Engineer: The binder, a 91-residue minibinder, covers a helical surface of rubrerythrin where aromatic and aliphatic side chains lie among charged ones.

Target: MHLTMNDVLDVAIKSEESSYHFYKDMAVKAQNSETKKVLEKLAQDEKDHLEYLLWLKSGEPINDEVYFDGFEEAGELKPEMTPKEVLTIAIQREDAAAKMYSQMADIFKGQPEKKFIFERMAREEGHHGQAVTQMMDQF

Starting binder: GEEEEEEEVREIQKRLRRVAMRRLRALAERLEETRRRAEEGEDEEEAEEEEEELFDAYDIVTRVFFFLMRALRSSGGDSEVIRLVLRFLRQ

The two are predicted to dock like this:
């Protein structure tokens, strides 16, 4: 799929908005204080990612066309899901986000300051997956 | 008035963005060089340690930059916040 670099940023922005609300909603519903704290941190990290993306987009439009595979669609939350099922979706979202940011780092390799922002985001999404896996082991 | 205060905050934000991007670009260039050394097989263990240090520095710069940007947005140009930002810009 051929998109402009700004279009790729818009895809990431929408993904981060979805992940922010996902973790924020989970944190509101969490009954264990330690779990709530981890979820609130994950939500804040996703909000920080959203701010990074909006900041990168706020400069001059980047109209260069690039190839972008898209990203894997994570599963949707359903009201009947158990806590383990919800956390499994969270792990899927983190895996998809890490792959997306790794691809973006390659897309932006000609702009090293942007490339490493995306590499940092990919590393953080990997750490998110580990944190969620640890929470799931406690259920 | 209010229009002039908003323009001053916008100009400080632009300067903060430029300074942050310059510092991040310098760190990114060092990261690229460190990776080139590792790919060529030179001092692989030292390169890994340097890469982690550079990523940590990169993370600090981004976190400080976004902290200052958030402070400017929420304060509406409070004089104490502006002084903190100007101190950062002089570094």
């Amino acid at each position: 799929m051929h998109l402009t670099m700004n279009d790729v940023l818009d895809v990431a922005i929408k993904s981060e908005e979805s992940s922010y609300h996902f973790y924020k909603d989970m944190a509101v519903k969490a009954q264990n204080s330690e779990t709530k704290k981890v979820l609130e941190k994950l939500a804040q990290d996703e909000k920080d990612h959203l701010e990074y993306l909006l900041w990168l987009k706020s400069g001059e439009p980047i109209n260069d066309e690039v190839y972008f595979d898209g990203f894997e669609e994570a599963g949707e939350l359903k009201p009947e899901m158990t806590p383990k099922e919800v956390l499994t979706i969270a792990i899927q979202r983190e895996d998809a986000a890490a792959k997306m940011y790794s691809q973006m780092a390659d897309i932006f390799k000609g702009q090293p300051e942007k490339k490493f922002i995306f590499e940092r985001m990919a590393r953080e999404e990997g750490h998110h997956g580990q944190a969620v896996t640890q929470m799931m082991d406690q259920f | 008035g209010e229009e002039e205060e908003e323009e001053e905050v916008r100009e400080i934000q632009k300067r903060l963005r430029r300074v942050a991007m310059r510092r991040l670009r310098a760190l990114a260039e060092r990261l690229e060089e460190t990776r080139r050394r590792a790919e060529e097989g030179e001092d692989e263990e030292e390169a890994e340690e340097e890469e982690e240090e550079l990523f940590d520095a990169y993370d600090i710069v981004t976190r400080v930059f976004f902290f200052l940007m958030r402070a400017l947005r929420s304060s509406g140009g409070d004089s104490e916040v502006i002084r903190l930002v100007l101190r950062f810009l002089r570094q």

Analyst: That surface includes Tyr52, Trp55 and Leu56 on one stretch of the target, and Phe116, Ile117 and Arg120 on another. Every structure, gain, loss and unchanged result here is computed, not measured.

Engineer: Each candidate is compared with the best binder so far, the template. On binder helix 2, Tyr58 packs against target Phe116 and Ile117 and hydrogen-bonds to the backbone of Glu113 and Ile117. What does Tyr58Gly do to binding?

Analyst: It greatly strengthens predicted binding and enters the template. Gly58 only grazes target Phe116 and Arg120, but binder Leu24 gains Phe116 and Ile117, and binder Ala20 reaches Trp55. Removing the ring may let helix 1 settle closer.

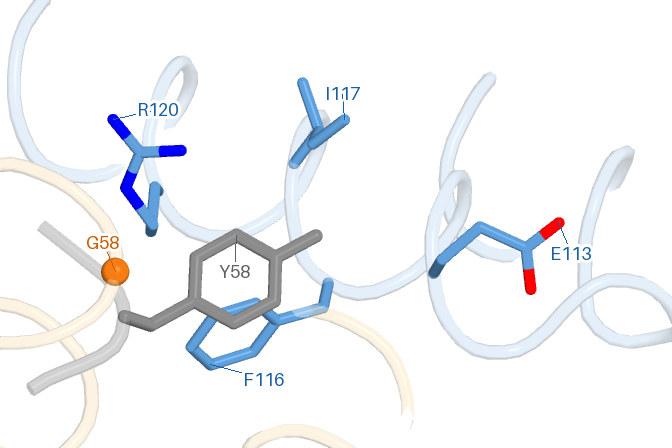
Tyr58Gly, with the old side chain gray, the new residue orange, and target Glu113, Phe116, Ile117 and Arg120 blue. Throughout, dashed lines are the polar contacts of just the one model drawn; the text follows the consensus of the predictions, so the two can differ.

Engineer: Phe66, on binder helix 2, lies against target Glu51, Tyr52 and Trp55. What is the expected effect of Phe66Met?

Analyst: Essentially none, so the template stays. Methionine keeps those partners, probably because it is long and hydrophobic enough to replace the ring.

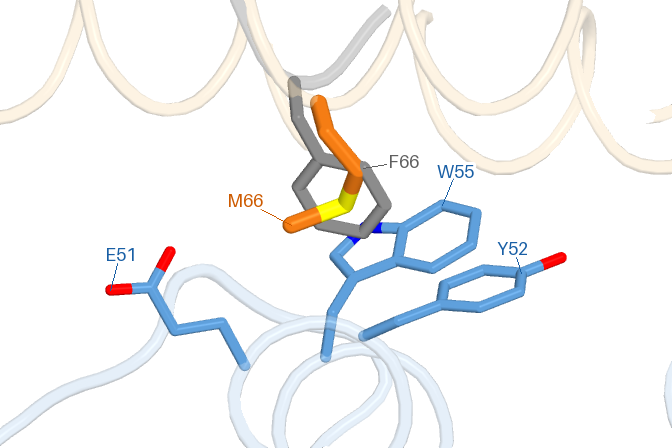
Phe66Met beside target Glu51, Tyr52 and Trp55.

Engineer: Say what Phe66His, replacing that same ring, does to the interaction.

Analyst: It loosens the modelled interaction. His66 keeps only target Glu51, and binder Leu24 and Phe65 lose Trp55. A smaller, polar ring seems a poorer match for this aromatic patch.

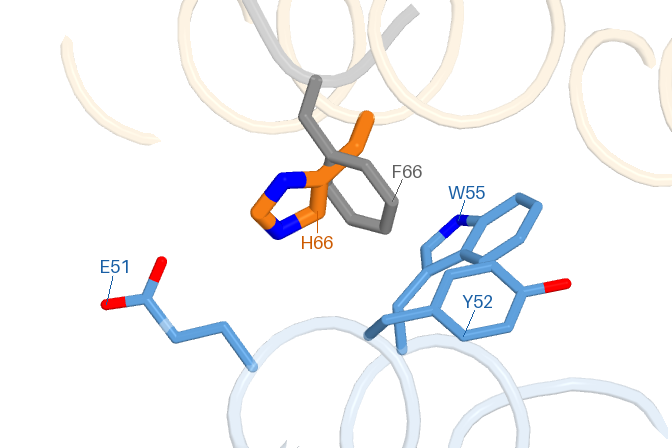
Phe66His beside target Glu51, Tyr52 and Trp55.

Engineer: On binder helix 1, Met21 touches target Trp55 and Glu113, Leu31 touches target Phe116, and Glu32 pairs with target Lys115 near Glu119. What does Met21Phe + Leu31Ile + Glu32Trp do?

Analyst: It sharply weakens predicted binding. Phe21 adds target Leu56 and Ile31 keeps Phe116, but Trp32 trades the salt bridge for packing, and binder Leu27 and Ala28 lose Phe116. Those losses may matter, though no single substitution can be blamed.

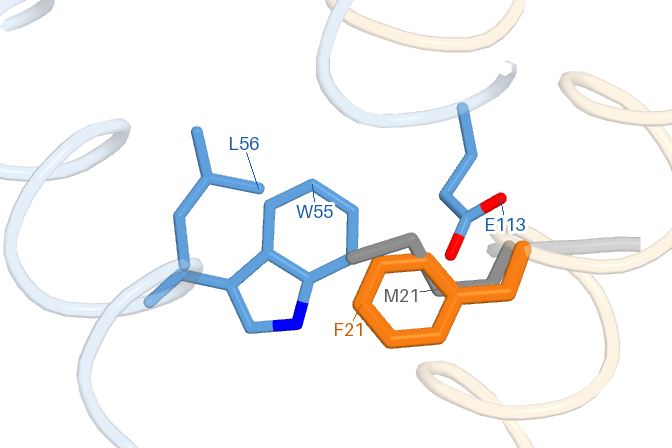
Met21Phe beside target Trp55, Leu56 and Glu113.

Engineer: What is the expected effect of Leu31Phe alone, at that contact with target Phe116?

Analyst: It is expected to diminish binding. Phe31 still meets Phe116, but binder Leu24 no longer does, suggesting that the bulk disturbs neighbouring packing.

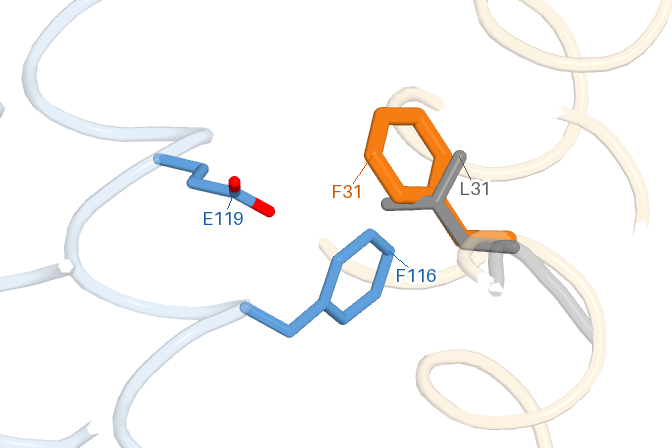
Leu31Phe beside target Phe116 and Glu119.

Engineer: Binder Ala28 sits against target Pro112 and Phe116. On helix 2, binder Leu54 grazes Phe116 and binder Phe65 meets Trp55. Say what Ala28Leu + Leu54Gln + Phe65Leu does.

Analyst: It loosens the predicted interaction severely, leaving no reliable placement for the binder. Crowding at position 28 is plausible, but there are no contacts to confirm it.

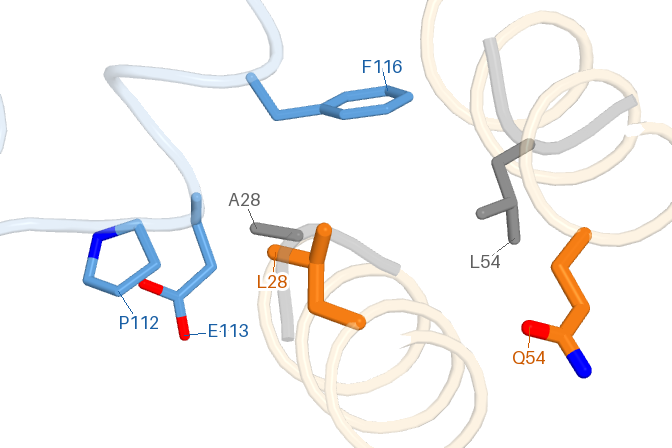
Ala28Leu + Leu54Gln with target Pro112, Glu113 and Phe116.

Engineer: Phe55, on binder helix 2, contacts target Phe116, Glu119, Arg120 and Arg123. What does Phe55Trp do to binding?

Analyst: Nothing notable; predicted binding holds steady and the template stays. The larger ring has the same partners, so its extra area apparently adds little.

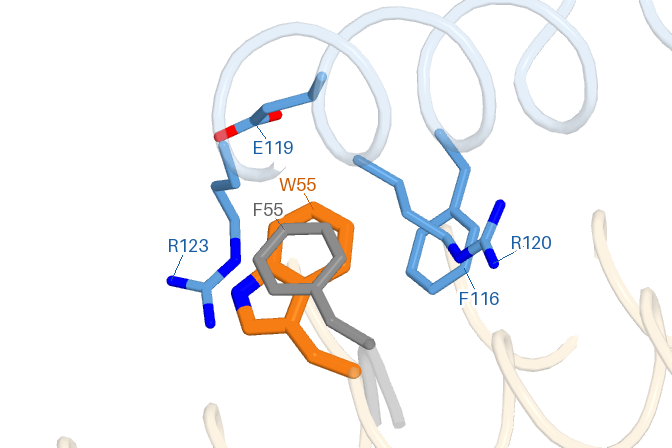
Binder Phe55Trp beside target Phe116, Glu119, Arg120 and Arg123.

Engineer: Arg17, on binder helix 1, rests on target Trp55. What is the expected effect of Arg17Phe?

Analyst: It is expected to enhance binding, and it joins the template. Phe17 covers target Trp55 and Leu56, while binder Gln13 and Lys14 replace Ala20, Met21 and Leu24 against Trp55. An uncharged ring probably suits this hydrophobic spot better.

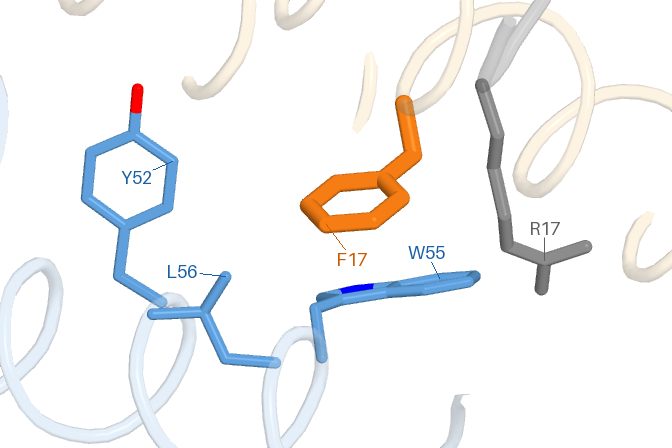
Arg17Phe beside target Tyr52, Trp55 and Leu56.

Engineer: Binder Lys14 now touches target Trp55. Say what Lys14Arg does to the interaction.

Analyst: The computed interaction holds, and the template keeps lysine. Arginine also lies against Trp55, so either long, positive side chain seems to serve.

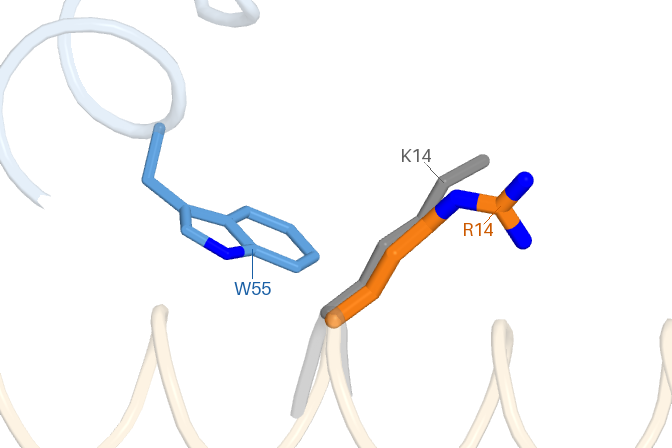
Lys14Arg beside target Trp55.

Engineer: Binder Ala20 has no steady partner, Leu24 touches target Phe116 and Ile117, and binder Phe55 still contacts target Phe116, Glu119, Arg120 and Arg123. What does Ala20His + Leu24Val + Phe55Ile do?

Analyst: It strengthens predicted binding, and this candidate becomes the template. His20 packs against target Tyr52 and hydrogen-bonds to it, Val24 adds target Glu113, and Ile55 keeps only target Arg123. The new hydrogen bond may help, but the credit belongs to the set.

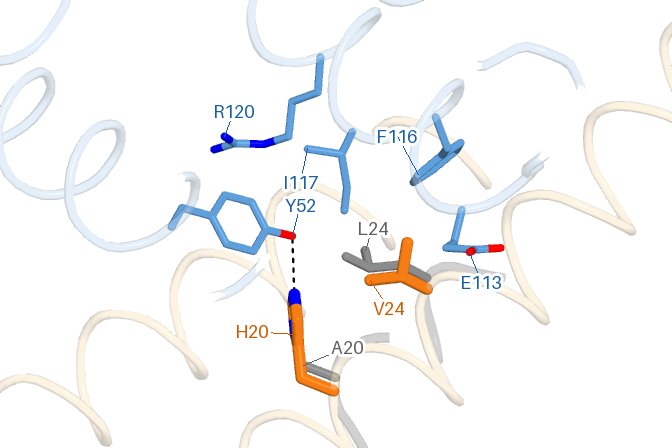
Leu24Val + Ala20His with target Tyr52, Glu113, Phe116 and Ile117.

Engineer: On helix 1, binder Met21 contacts target Leu56, Glu113 and Ile117, binder Arg25 pairs with Glu113, and binder Leu27 meets Phe116. What is the expected effect of Met21Gln + Arg25Phe + Leu27Glu?

Analyst: It is expected to diminish binding greatly. The binder shifts, with Gln21 only skimming the surface, Glu27 lacking a steady partner, and Phe25 lying on target Pro112 and Glu113. Binder Val24 loses Ile117 and Ala28 loses Phe116. Making hydrophobic contacts polar is a likely cause.

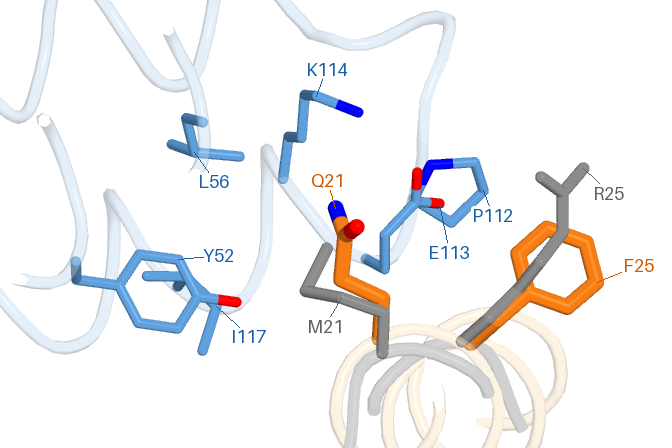
Met21Gln + Arg25Phe with target Leu56, Pro112, Glu113 and Ile117.

Engineer: Binder Phe17 covers target Trp55 and Leu56. What does Phe17Pro do to binding?

Analyst: It weakens predicted binding drastically. Pro17 keeps Trp55 but loses Leu56, and binder Gln13 and Lys14 leave Trp55. Proline has less reach and no backbone amide hydrogen, so it may also distort helix 1.

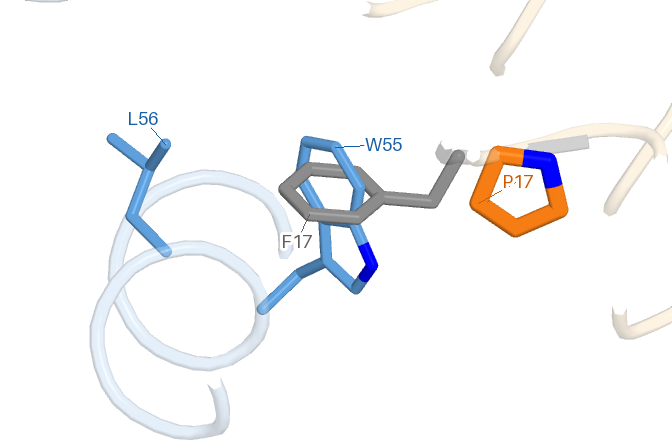
Phe17Pro beside target Trp55 and Leu56.

Engineer: Besides that Phe17 contact, binder Glu32 pairs with target Lys115, and binder Ile55 touches target Arg123. Say what Phe17Leu + Glu32Arg + Ile55Ala does.

Analyst: The modelled interaction is far looser, with no dependable bound arrangement. Arg32 might repel Lys115 while the smaller side chains give up packing, but their effects cannot be separated.

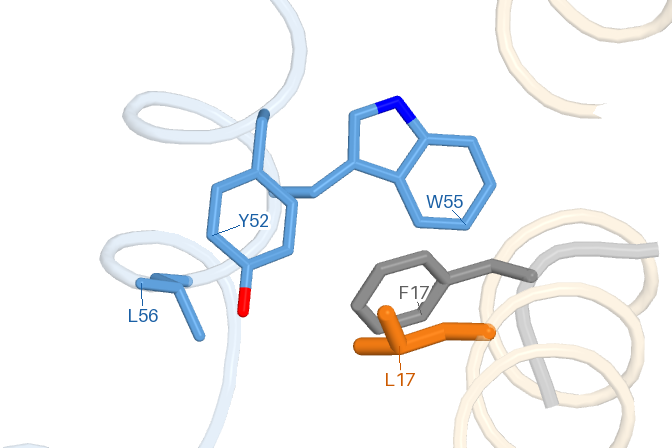
Phe17Leu with target Tyr52, Trp55 and Leu56.

Engineer: Binder Arg25 forms a salt bridge with target Glu113. What is the expected effect of Arg25Val?

Analyst: No real effect is expected, and the template stays. Val25 packs against Glu113, while binder Phe66 and Arg70 gain target His49 and Gln44, respectively. That salt bridge appears dispensable.

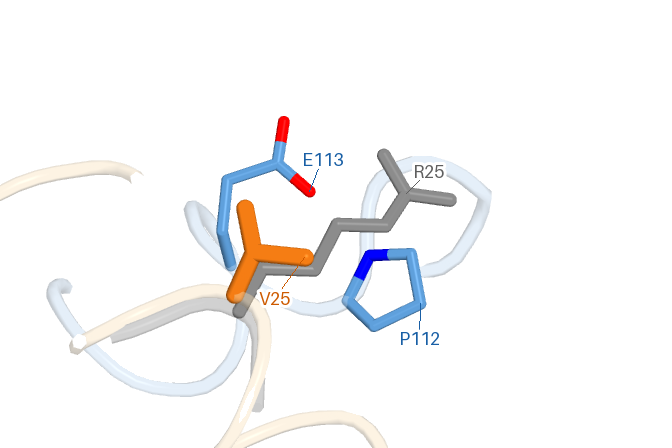
Arg25Val beside target Pro112 and Glu113.

Engineer: With binder Phe17 on target Trp55 and Leu56, helix 2 sets Thr62 against target Arg120 and pairs Arg70 with target Asp48. Say what Phe17Leu + Thr62Val + Arg70Glu does.

Analyst: It loosens the predicted interaction. Val62 adds target Tyr52, but Leu17 misses Leu56 and Glu70 has no steady contact. Shorter reach and a reversed charge near Asp48 could both contribute.

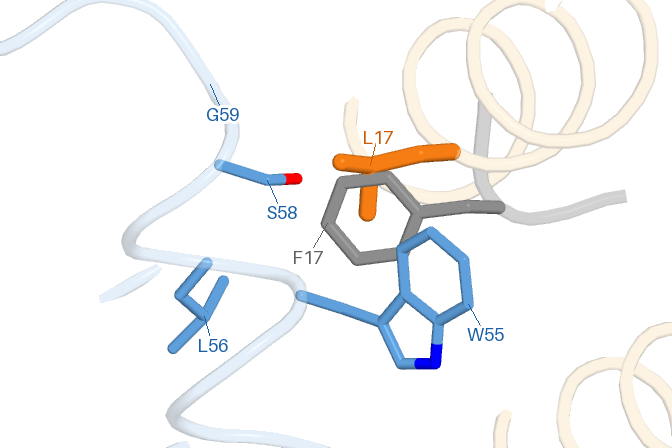
Phe17Leu beside target Trp55, Leu56, Ser58 and Gly59.

Engineer: On binder helix 2, Ile55 touches target Arg123, Phe66 now meets target Asp48 and Tyr52, and Arg70 pairs with that aspartate. What does Ile55Pro + Phe66Glu + Arg70Tyr do?

Analyst: It greatly weakens predicted binding, and no trustworthy placement emerges. Without contacts the reasons are guesses: proline may disrupt the helix, Glu66 may repel Asp48, and Tyr70 cannot form the salt bridge.

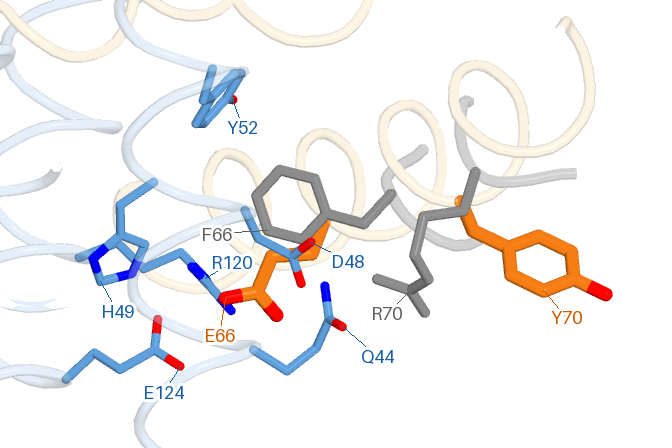
Arg70Tyr + Phe66Glu laid onto the template's pose, with target Gln44, Asp48, His49 and Tyr52.

Engineer: Which candidate is best overall?

Analyst: The one carrying Arg17Phe + Ala20His + Leu24Val + Phe55Ile + Tyr58Gly. It is predicted to bind far better than the start, with a confidently modelled interface.

Final binder: GEEEEEEEVREIQKRLFRVHMRRVRALAERLEETRRRAEEGEDEEEAEEEEEELIDAGDIVTRVFFFLMRALRSSGGDSEVIRLVLRFLRQ

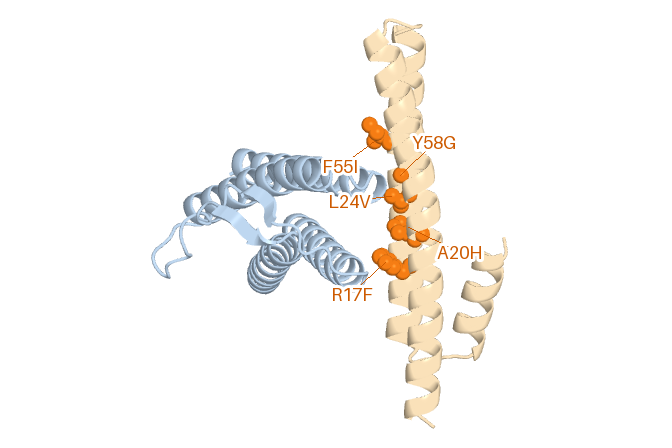
The final complex, target pale blue and binder pale orange, with side chains that differ from the start as orange spheres.

Engineer: What does this target want from a binder?

Analyst: The predictions favor hydrophobic cover on both patches. Around target Tyr52, Trp55 and Leu56, that means binder Phe17, Met21, and phenylalanine or methionine at 66, with His20 offering Tyr52 a hydrogen bond. Around target Phe116 and Ile117, they favor modest aliphatic side chains at binder 24, 27, 28 and 31, and glycine over tyrosine at 58. Support for 20, 21, 24, 27 and 28 comes only from contacts and combined substitutions.

The favored design also pairs binder Glu32, Asp59 and Arg70 with target Lys115, Arg120 and Asp48, respectively, while binder 14, 25 and 55 tolerate some variety. The predictions argue against proline in these helices, histidine at 66 and phenylalanine at 31, and, less certainly, against polar residues at 21 and 27 or reversed charges at 32 and 70.